User: The target is a YlxP-like protein, possibly a single domain of it, and the binder is an antibody Fv. Where do they meet?

Target sequence: MSIGSLIIEAMIYNAQSLKQKRSVTKSVAARLKQRLNVSIAEINHQDVWQRTEWAIVSVSAEKKQAEKELQKAISILETYNDLEITNITWEWL

Starting Fv: VH: QVQLVQSGAEVKKPGASVKVSCKAFGYIFLFHLMHWVRQAPGQGLEWVGWINPRRGRTNYAQKFQGRVTMTRDTSISTAYMELSRLRSDDTAVYYCARHISSNFDFDIWGQGTMVTVSS VL: DIQMTQSPSSVSASVGDRVTIACRASESISNILNWYQQRPGKAPQLLIYAASSLQSGVPSRFSGSGSGTDFTLTINSLQPEDFATYYCQQSDPNSVTFGGGTKLEIK

In silico complex, binder last:
């Protein structure tokens, strides 16, 4: 059993309101949950328009599979033109 | 050990370009933005911009738009900053600095590269 | 862009003194403020992040406080190695801004 954790800091270009930010962050969370076997939560900057920090967790019988899910999560995040990942921290539990 | 090692001092004439390199050691280059900061002799710190080594996306301070280009080579964990159409007031020490956390703090700095633009 | 104003621009003090350096933002930045120390001829070093958190390896005589627009760096019991210039820094992903610096001279 392997549990992988990503802490991802990102910025959201051109968000001019908390509503615009939430539109992006809710879309991201929904898409990750739909496409992948991961759990995701915003863990910081909830009240800041242009910044967010996520925890993204995947569990699998094998480390290789959990790692692939988390790499796919990063790839999905990078498809958003208004989103820039500024820091990635990996942990294995 | 985590460190950033920059290229050596440069002397340039006005109108030329300079390209400074910054090689990263001891951490995962792709996981952190790289910032560039300069300091003219006897002056304060001035932010030039950042590059995201994952996608190569950049963000430049307004003052440098159109004159600065930041690139990277992920195979050798190296970031580059090129400044064109040099003027005498571009004479400065240029630092690379690692973005470390959600506070946008810079925990590791390169040793600096002196760029002298002589008329 | 957010402007950072530091005061004083320079200060002279004796070993053992308590020194306070102020940094003011042109608009509220919450606690997203960092402090750097730069010794002559050296690269800057991170001293304090998030207004009040001490970077690993930094002596406990350094402390930071403040929020919103007004921030301070305090050095208790000044030591000879504290001769340096100090910078505050705020960061917006689109624009990073440093204060003008405070040069600390030790007699």
């Amino acid at each position: 059993m392997s549990i992988g954790s990503l802490i991802i800091e990102a910025m959201i270009y051109n968000a001019q309101s908390l509503k615009q930010k939430r539109s992006v962050t809710k879309s991201v969370a929904a898409r990750l949950k739909q496409r992948l076997n991961v759990s995701i939560a915003e863990i910081n900057h909830q009240d800041v328009w242009q910044r967010t920090e996520w925890a993204i967790v995947s569990v699998s019988a094998e480390k290789k599979q959990a790692e692939k899910e988390l790499q796919k999560a990063i790839s999905i995040l990078e498809t958003y033109n208004d989103l820039e990942i500024t820091n990635i921290t990996w942990e294995w539990l | 050990q985590v460190q950033l090692v920059q290229s050596g001092a440069e002397v340039k004439k006005p109108g030329a370009s300079v390209k400074v390199s910054c090689k990263a050691f001891g951490y995962i280059f792709l996981f952190h933005l790289m910032h560039w900061v300069r300091q003219a002799p006897g002056q304060g710190l001035e932010w030039v911009g950042w590059i995201n080594p994952r996608r190569g996306r950049t963000n430049y301070a307004q003052k440098f738009q159109g004159r600065v280009t930041m690139t990277r080579d992920t195979s050798i964990s190296t970031a580059y900053m090129e400044l064109s159409r040099l003027r005498s007031d571009d004479t400065a020490v240029y630092y690379c600095a690692r973005h470390i956390s959600s506070n946008f703090d810079f925990d590791i700095w390169g040793q600096g590269t002196m760029v002298t633009v002589s008329s | 862009d957010i402007q950072m104003t530091q005061s004083p621009s320079s200060v002279s003090a004796s070993v053992g003194d308590r020194v306070t350096i102020a940094c003011r933002a042109s608009e509220s930045i919450s606690n997203i403020l960092n402090w750097y120390q730069q010794r002559p001829g050296k690269a800057p070093q991170l001293l304090i992040y998030a207004a009040s958190s001490l970077q690993s390896g930094v002596p406990s005589r350094f402390s930071g406080s403040g929020s919103g627009t007004d921030f301070t760096l305090t050095i208790n019991s000044l030591q000879p190695e504290d001769f340096a210039t100090y910078y505050c820094q705020q960061s917006d992903p689109n624009s990073v801004t440093f204060g003008g610096g405070t040069k600390l001279e030790i007699k």

Expert: The site centers on the target strand from L83 to W90. It extends to helical E78, to E9, M11 and R51 on other strands, and to loop residues such as H45 and V48. Numbering is sequential along each chain, without an antibody scheme. All structures and effects on binding here are computed, not measured in a laboratory. Each candidate is built on and compared with the reference, the best design so far.

User: What does heavy-chain R54→G do?

Expert: It is predicted to diminish binding sharply. This CDR-H2 arginine forms a salt bridge with target E78 and rests against target I88. Glycine has no side chain for either job, and the complex cannot be modelled with confidence.

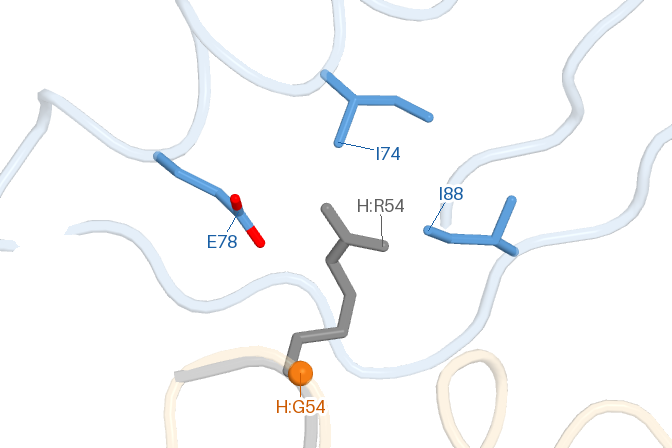
Heavy-chain R54→G laid onto the reference pose, with the old side chain gray, the new residue orange, and target I74, E78 and I88 blue. Throughout, dashed lines are the polar contacts of just the one model drawn; the description keeps to bonds found in a majority of the models.

User: And heavy-chain H99→K, in CDR-H3?

Expert: This candidate is far inferior by the score. Histidine lies against target T86, whereas lysine yields no reliable pose. A positive charge may be hard to accommodate here.

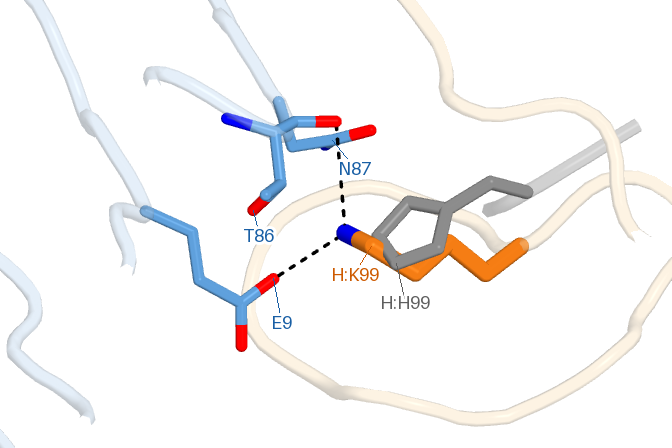
Heavy-chain H99→K with target E9, T86 and N87.

User: How does heavy-chain S102→T fare?

Expert: It is predicted to impair binding. Like serine, threonine at this CDR-H3 position touches target E9 and H45 and hydrogen-bonds through its backbone to target R51. It adds a backbone bond to E9, while heavy-chain R55 loses its bond to the target E78 backbone. The extra methyl may fit poorly, but the contacts give no clear explanation.

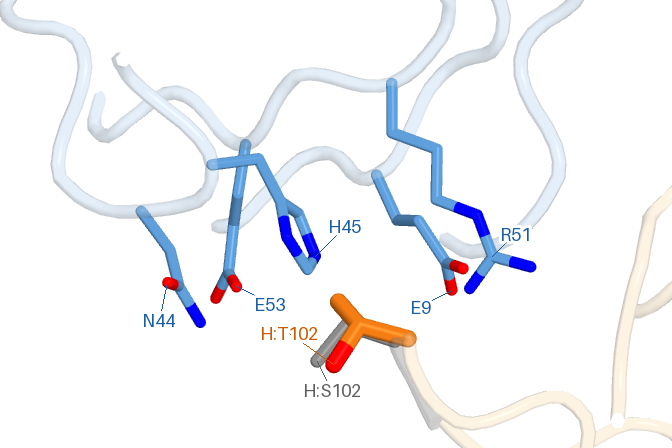
Heavy-chain S102→T among target E9, N44, H45, R51 and E53.

User: What about heavy-chain H99→R?

Expert: Arginine is predicted to destabilize the complex severely. As with lysine, no trustworthy pose emerges, suggesting that a long cation cannot take histidine's place against target T86.

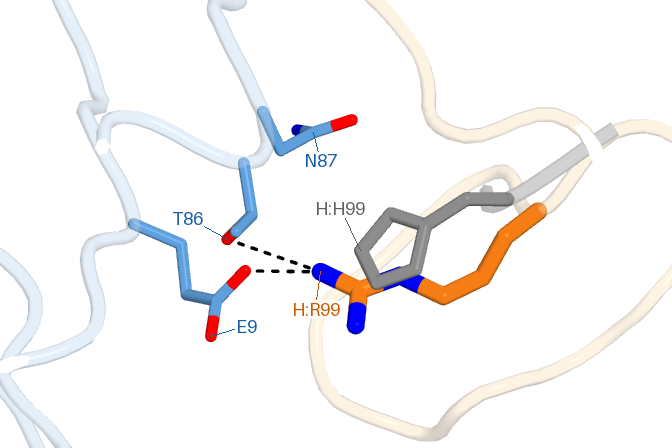
Heavy-chain H99→R beside target E9, T86 and N87.

User: What happens with heavy-chain F104→W?

Expert: It is predicted to improve binding, and this candidate becomes the reference. Phenylalanine in CDR-H3 leans on target R51; tryptophan keeps that contact and also reaches target M11, as light-chain N94 now does. The broader ring's coverage seems to outweigh the contacts that heavy-chain R55 and R57 lose with target E78 and N81.

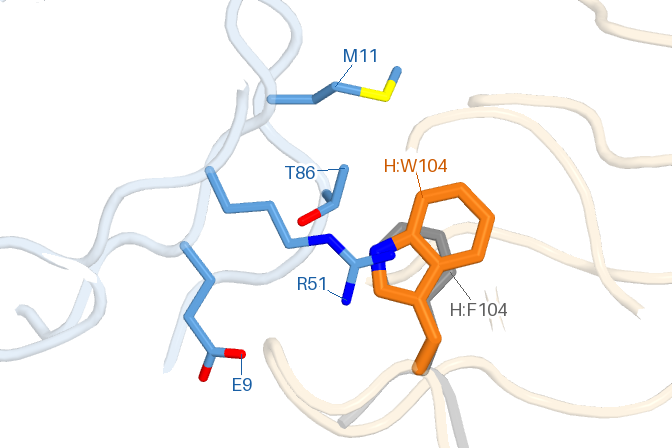
Heavy-chain F104→W with target E9, M11, R51 and T86.

User: And light-chain D92→F?

Expert: This mutation is predicted to boost binding and is carried forward. The CDR-L3 aspartate only grazes target R51, while phenylalanine settles against target V48, plausibly a good hydrophobic match. Heavy-chain R55 also regains contact with target E78.

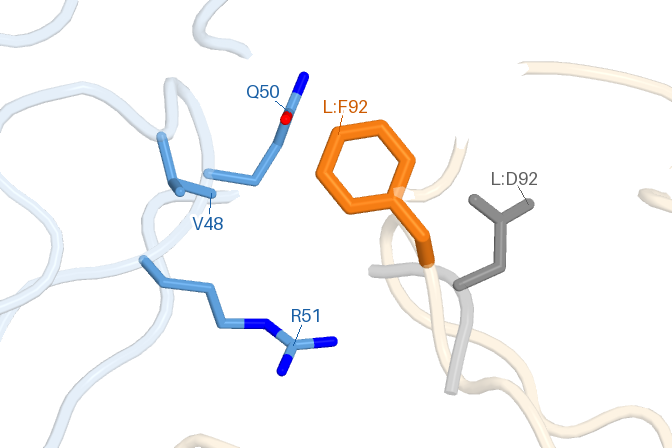
Light-chain D92→F near target V48, Q50 and R51.

User: What does heavy-chain L33→T change?

Expert: The candidate is inferior by the score. Both residues pair backbone to backbone with target T86 from CDR-H1, but threonine trades leucine's packing for a further hydrogen bond to that backbone. Heavy-chain H99 also slips off T86, and heavy-chain W50 off target E84. New polar contacts apparently do not repay the lost packing.

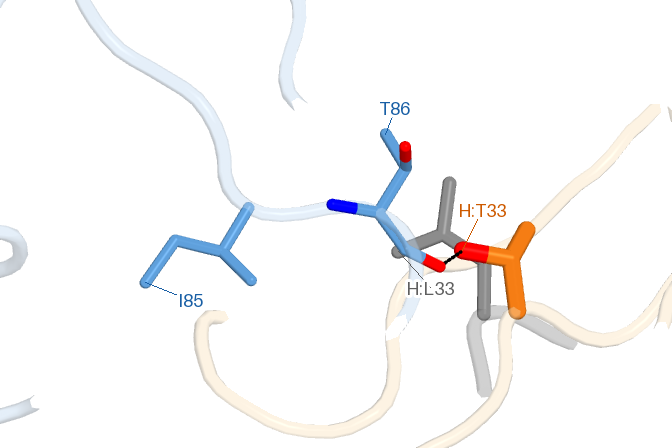
Heavy-chain L33→T alongside target I85 and T86.

User: How about heavy-chain H99→M?

Expert: It is about level by the score, so the reference keeps histidine. Methionine rests on target T86 just as histidine does, and a few added contacts elsewhere bring no clear benefit. An uncharged side chain of moderate size may be enough here.

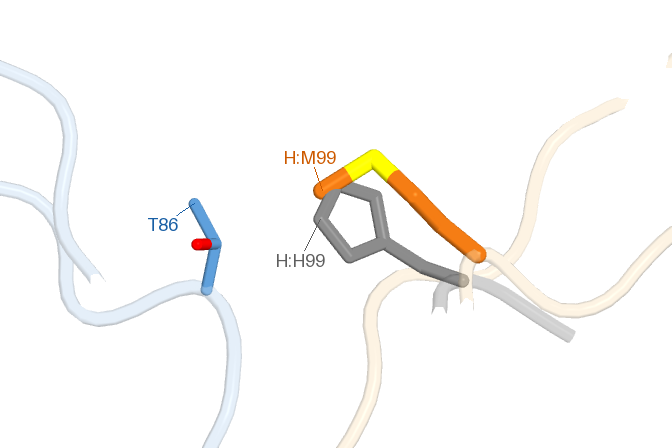
Heavy-chain H99→M with target T86.

User: And heavy-chain R54→V?

Expert: Valine is predicted to impair binding greatly. It scarcely reaches target E78, giving up arginine's salt bridge there and its contact with target I88. Together with the glycine result, this suggests the position needs length, positive charge or both.

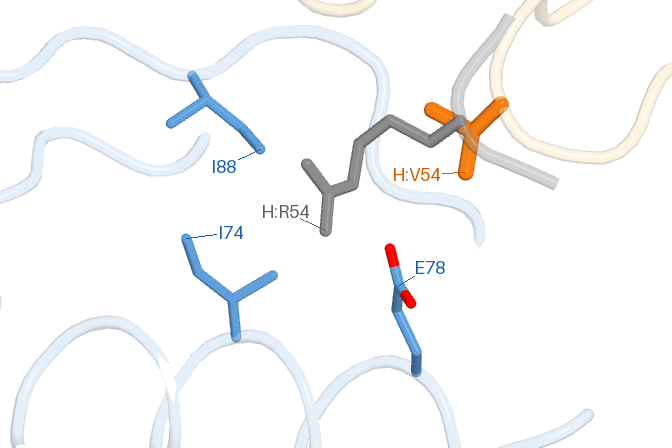
Heavy-chain R54→V near target I74, E78 and I88.

User: What is the effect of heavy-chain W50→K?

Expert: It is predicted to destabilize the complex. The CDR-H2 tryptophan lies against target E84; lysine instead forms a salt bridge with it and a hydrogen bond to target Y13. However, heavy-chain R57 loses its own bridge to E84, and heavy-chain L33 its backbone bond to target T86. Lysine may merely take over a neighbor's partner while disturbing the backbone pairing.

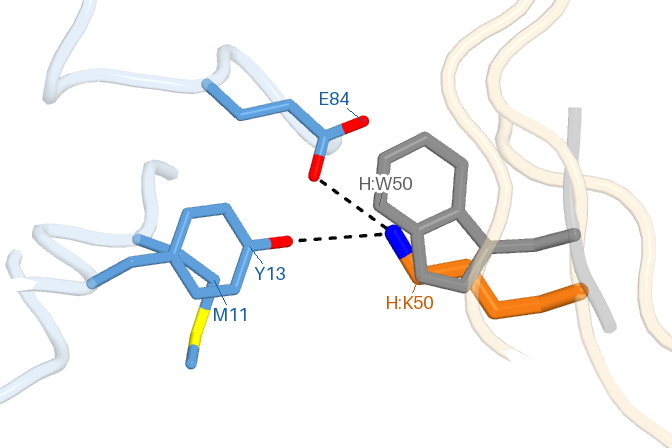
Heavy-chain W50→K with target M11, Y13 and E84.

User: What about light-chain I32→Y?

Expert: Tyrosine is predicted to stabilize the complex, so it joins the reference. Isoleucine in CDR-L1 only brushes target V48 and R51. Tyrosine sits against both and against target H45, to which it also hydrogen-bonds. A long ring with a polar tip seems well suited to this mixed surface.

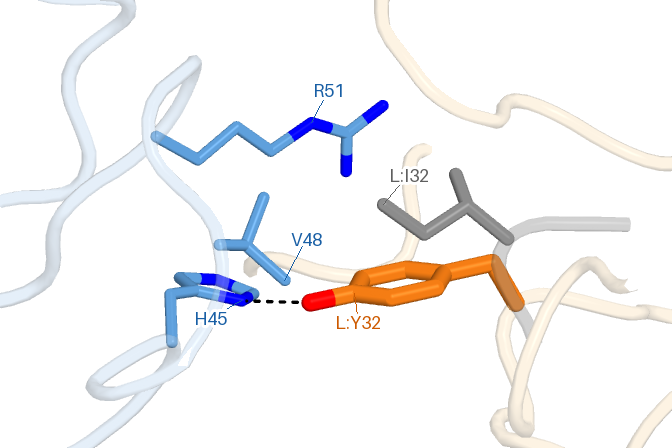
Light-chain I32→Y beside target H45, V48 and R51.

User: How does heavy-chain W50→K behave on this reference?

Expert: Again it is predicted to diminish binding. Tryptophan's packing against target M11 and E84 gives way to the same polar links with target Y13 and E84. The backbone bond from heavy-chain L33 to target T86 disappears again, which suggests that the large ring helps hold that pairing in place.

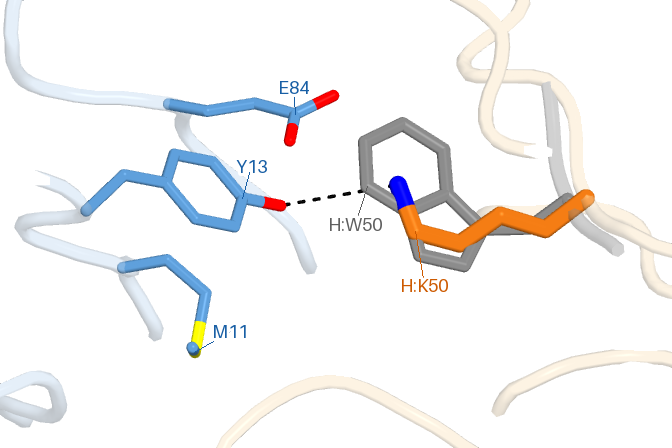
Heavy-chain W50→K near target M11, Y13 and E84.

User: And heavy-chain H99→Y?

Expert: By the score, it is far inferior. In the current reference, histidine hydrogen-bonds to target E9 and touches target T86. Tyrosine keeps the bond but leans on E9 instead of T86, and heavy-chain S102 loses its E9 contact. Although heavy-chain S101 picks up contacts, the bigger ring probably crowds this spot.

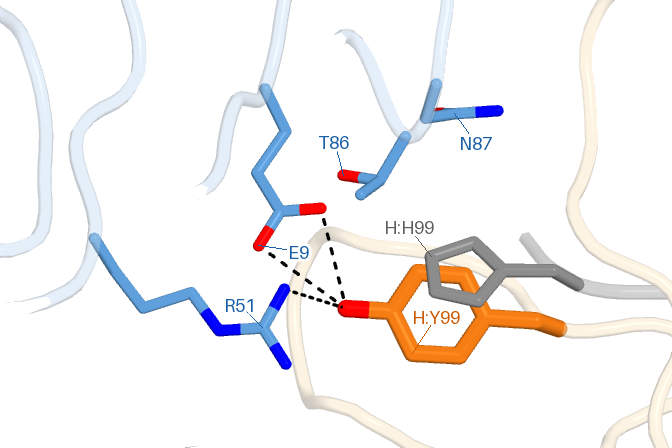
Heavy-chain H99→Y among target E9, R51, T86 and N87.

User: What comes of heavy-chain N52→R?

Expert: It is predicted to impair binding severely. This CDR-H2 asparagine hydrogen-bonds to target E84 and the target I85 backbone. Arginine keeps the latter bond and forms salt bridges with target E78 and E84, but heavy-chain W50, R54 and R55 each lose packing. Its charge suits the acidic patch, yet its bulk appears to unsettle the loop.

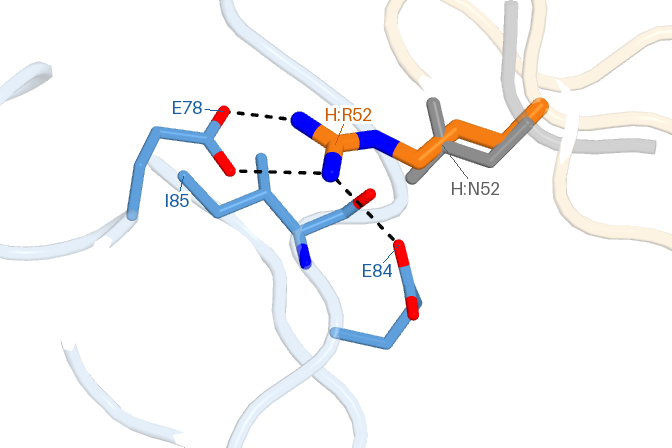
Heavy-chain N52→R with target E78, E84 and I85.

User: How does light-chain N94→I compare?

Expert: Predicted binding is essentially unchanged, and asparagine stays. Both residues touch target M11 from CDR-L3, and isoleucine also reaches target Q50 and R51. Losses elsewhere, including a hydrogen bond from light-chain S91 to R51, may cancel that gain.

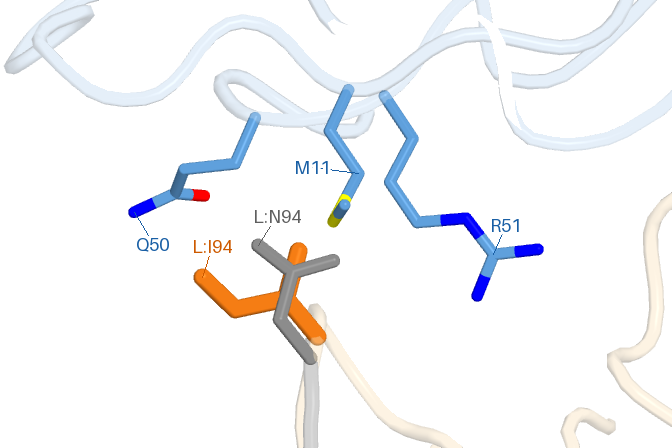
Light-chain N94→I beside target M11, Q50 and R51.

User: What about heavy-chain S102→D?

Expert: Aspartate is predicted to destabilize the complex. Serine in this reference hydrogen-bonds to target N44, E53 and R51 and nestles against target E9 and H45. Aspartate loses these contacts and puts a negative charge near E9 and E53, so repulsion is the likely cause.

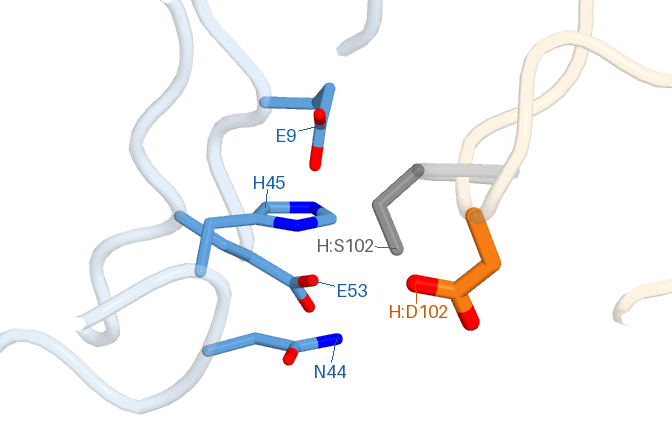
Heavy-chain S102→D among target E9, N44, H45 and E53.

User: And heavy-chain R55→W?

Expert: This mutation is predicted to diminish binding greatly. Tryptophan still touches target E78 but lacks arginine's hydrogen bond to its backbone. Next door in CDR-H2, heavy-chain R54 loses its packing against target E78 and I88, perhaps displaced by the rigid ring.

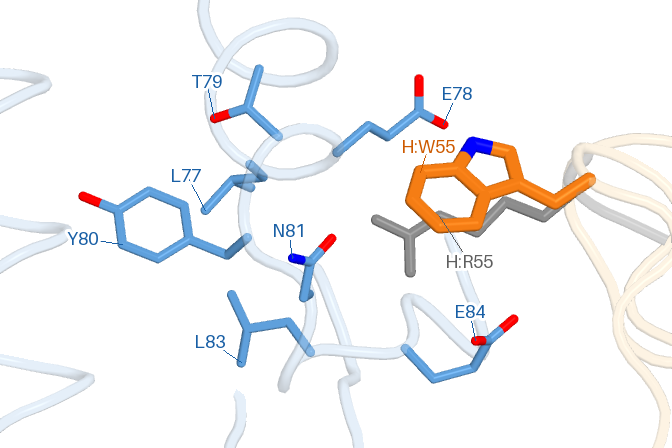
Heavy-chain R55→W with target residues including E78, N81, L83 and E84.

User: What does heavy-chain F31→V do?

Expert: Valine is inferior by the score. The CDR-H1 phenylalanine spans target I88 and W90. Valine keeps the packing and backbone bond with I88 but seems too short to reach W90, and heavy-chain L33 loses its backbone bond to target T86.

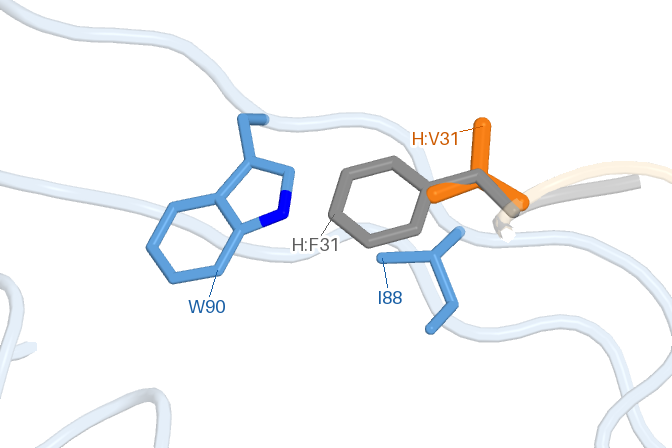
Heavy-chain F31→V alongside target I88 and W90.

User: Which design is best overall?

Expert: The one carrying heavy-chain F104→W + light-chain D92→F + light-chain I32→Y. It is far superior to the start by the score, and its interface is predicted with confidence.

Final Fv: VH: QVQLVQSGAEVKKPGASVKVSCKAFGYIFLFHLMHWVRQAPGQGLEWVGWINPRRGRTNYAQKFQGRVTMTRDTSISTAYMELSRLRSDDTAVYYCARHISSNWDFDIWGQGTMVTVSS VL: DIQMTQSPSSVSASVGDRVTIACRASESISNYLNWYQQRPGKAPQLLIYAASSLQSGVPSRFSGSGSGTDFTLTINSLQPEDFATYYCQQSFPNSVTFGGGTKLEIK

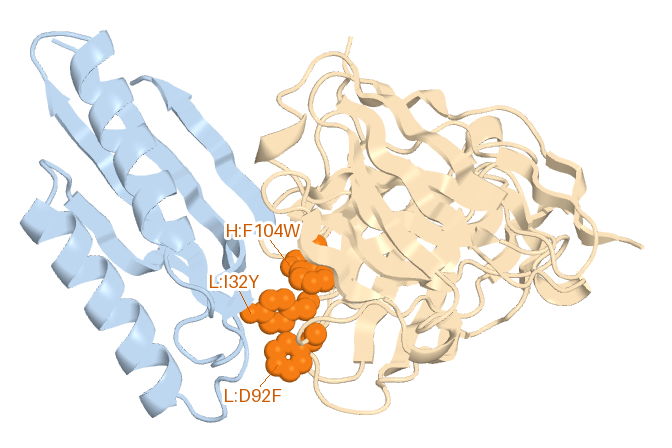
The whole final complex, with the target pale blue, the binder pale orange and the side chains that differ from the start as orange spheres.

User: So what does this target want from a binder?

Expert: Along the target's central contact strand, the predictions favor backbone pairing with T86 and I88, backed by sizeable hydrophobic side chains at heavy-chain F31, L33 and W50. Facing acidic target E78 and E84, they favor arginines at heavy-chain 54 and 55 with a compact asparagine at 52, while heavy-chain R57 adds a salt bridge. Over target M11, H45, V48 and R51, they favor aromatic rings: heavy-chain W104 and light-chain Y32 and F92.

Heavy-chain 99 does best with histidine or methionine, and heavy-chain 102 with a small, neutral serine. The predictions argue against long cations or tyrosine at 99, against branching or negative charge at 102, and against new salt bridges or hydrogen bonds that come at the cost of existing packing or backbone pairing.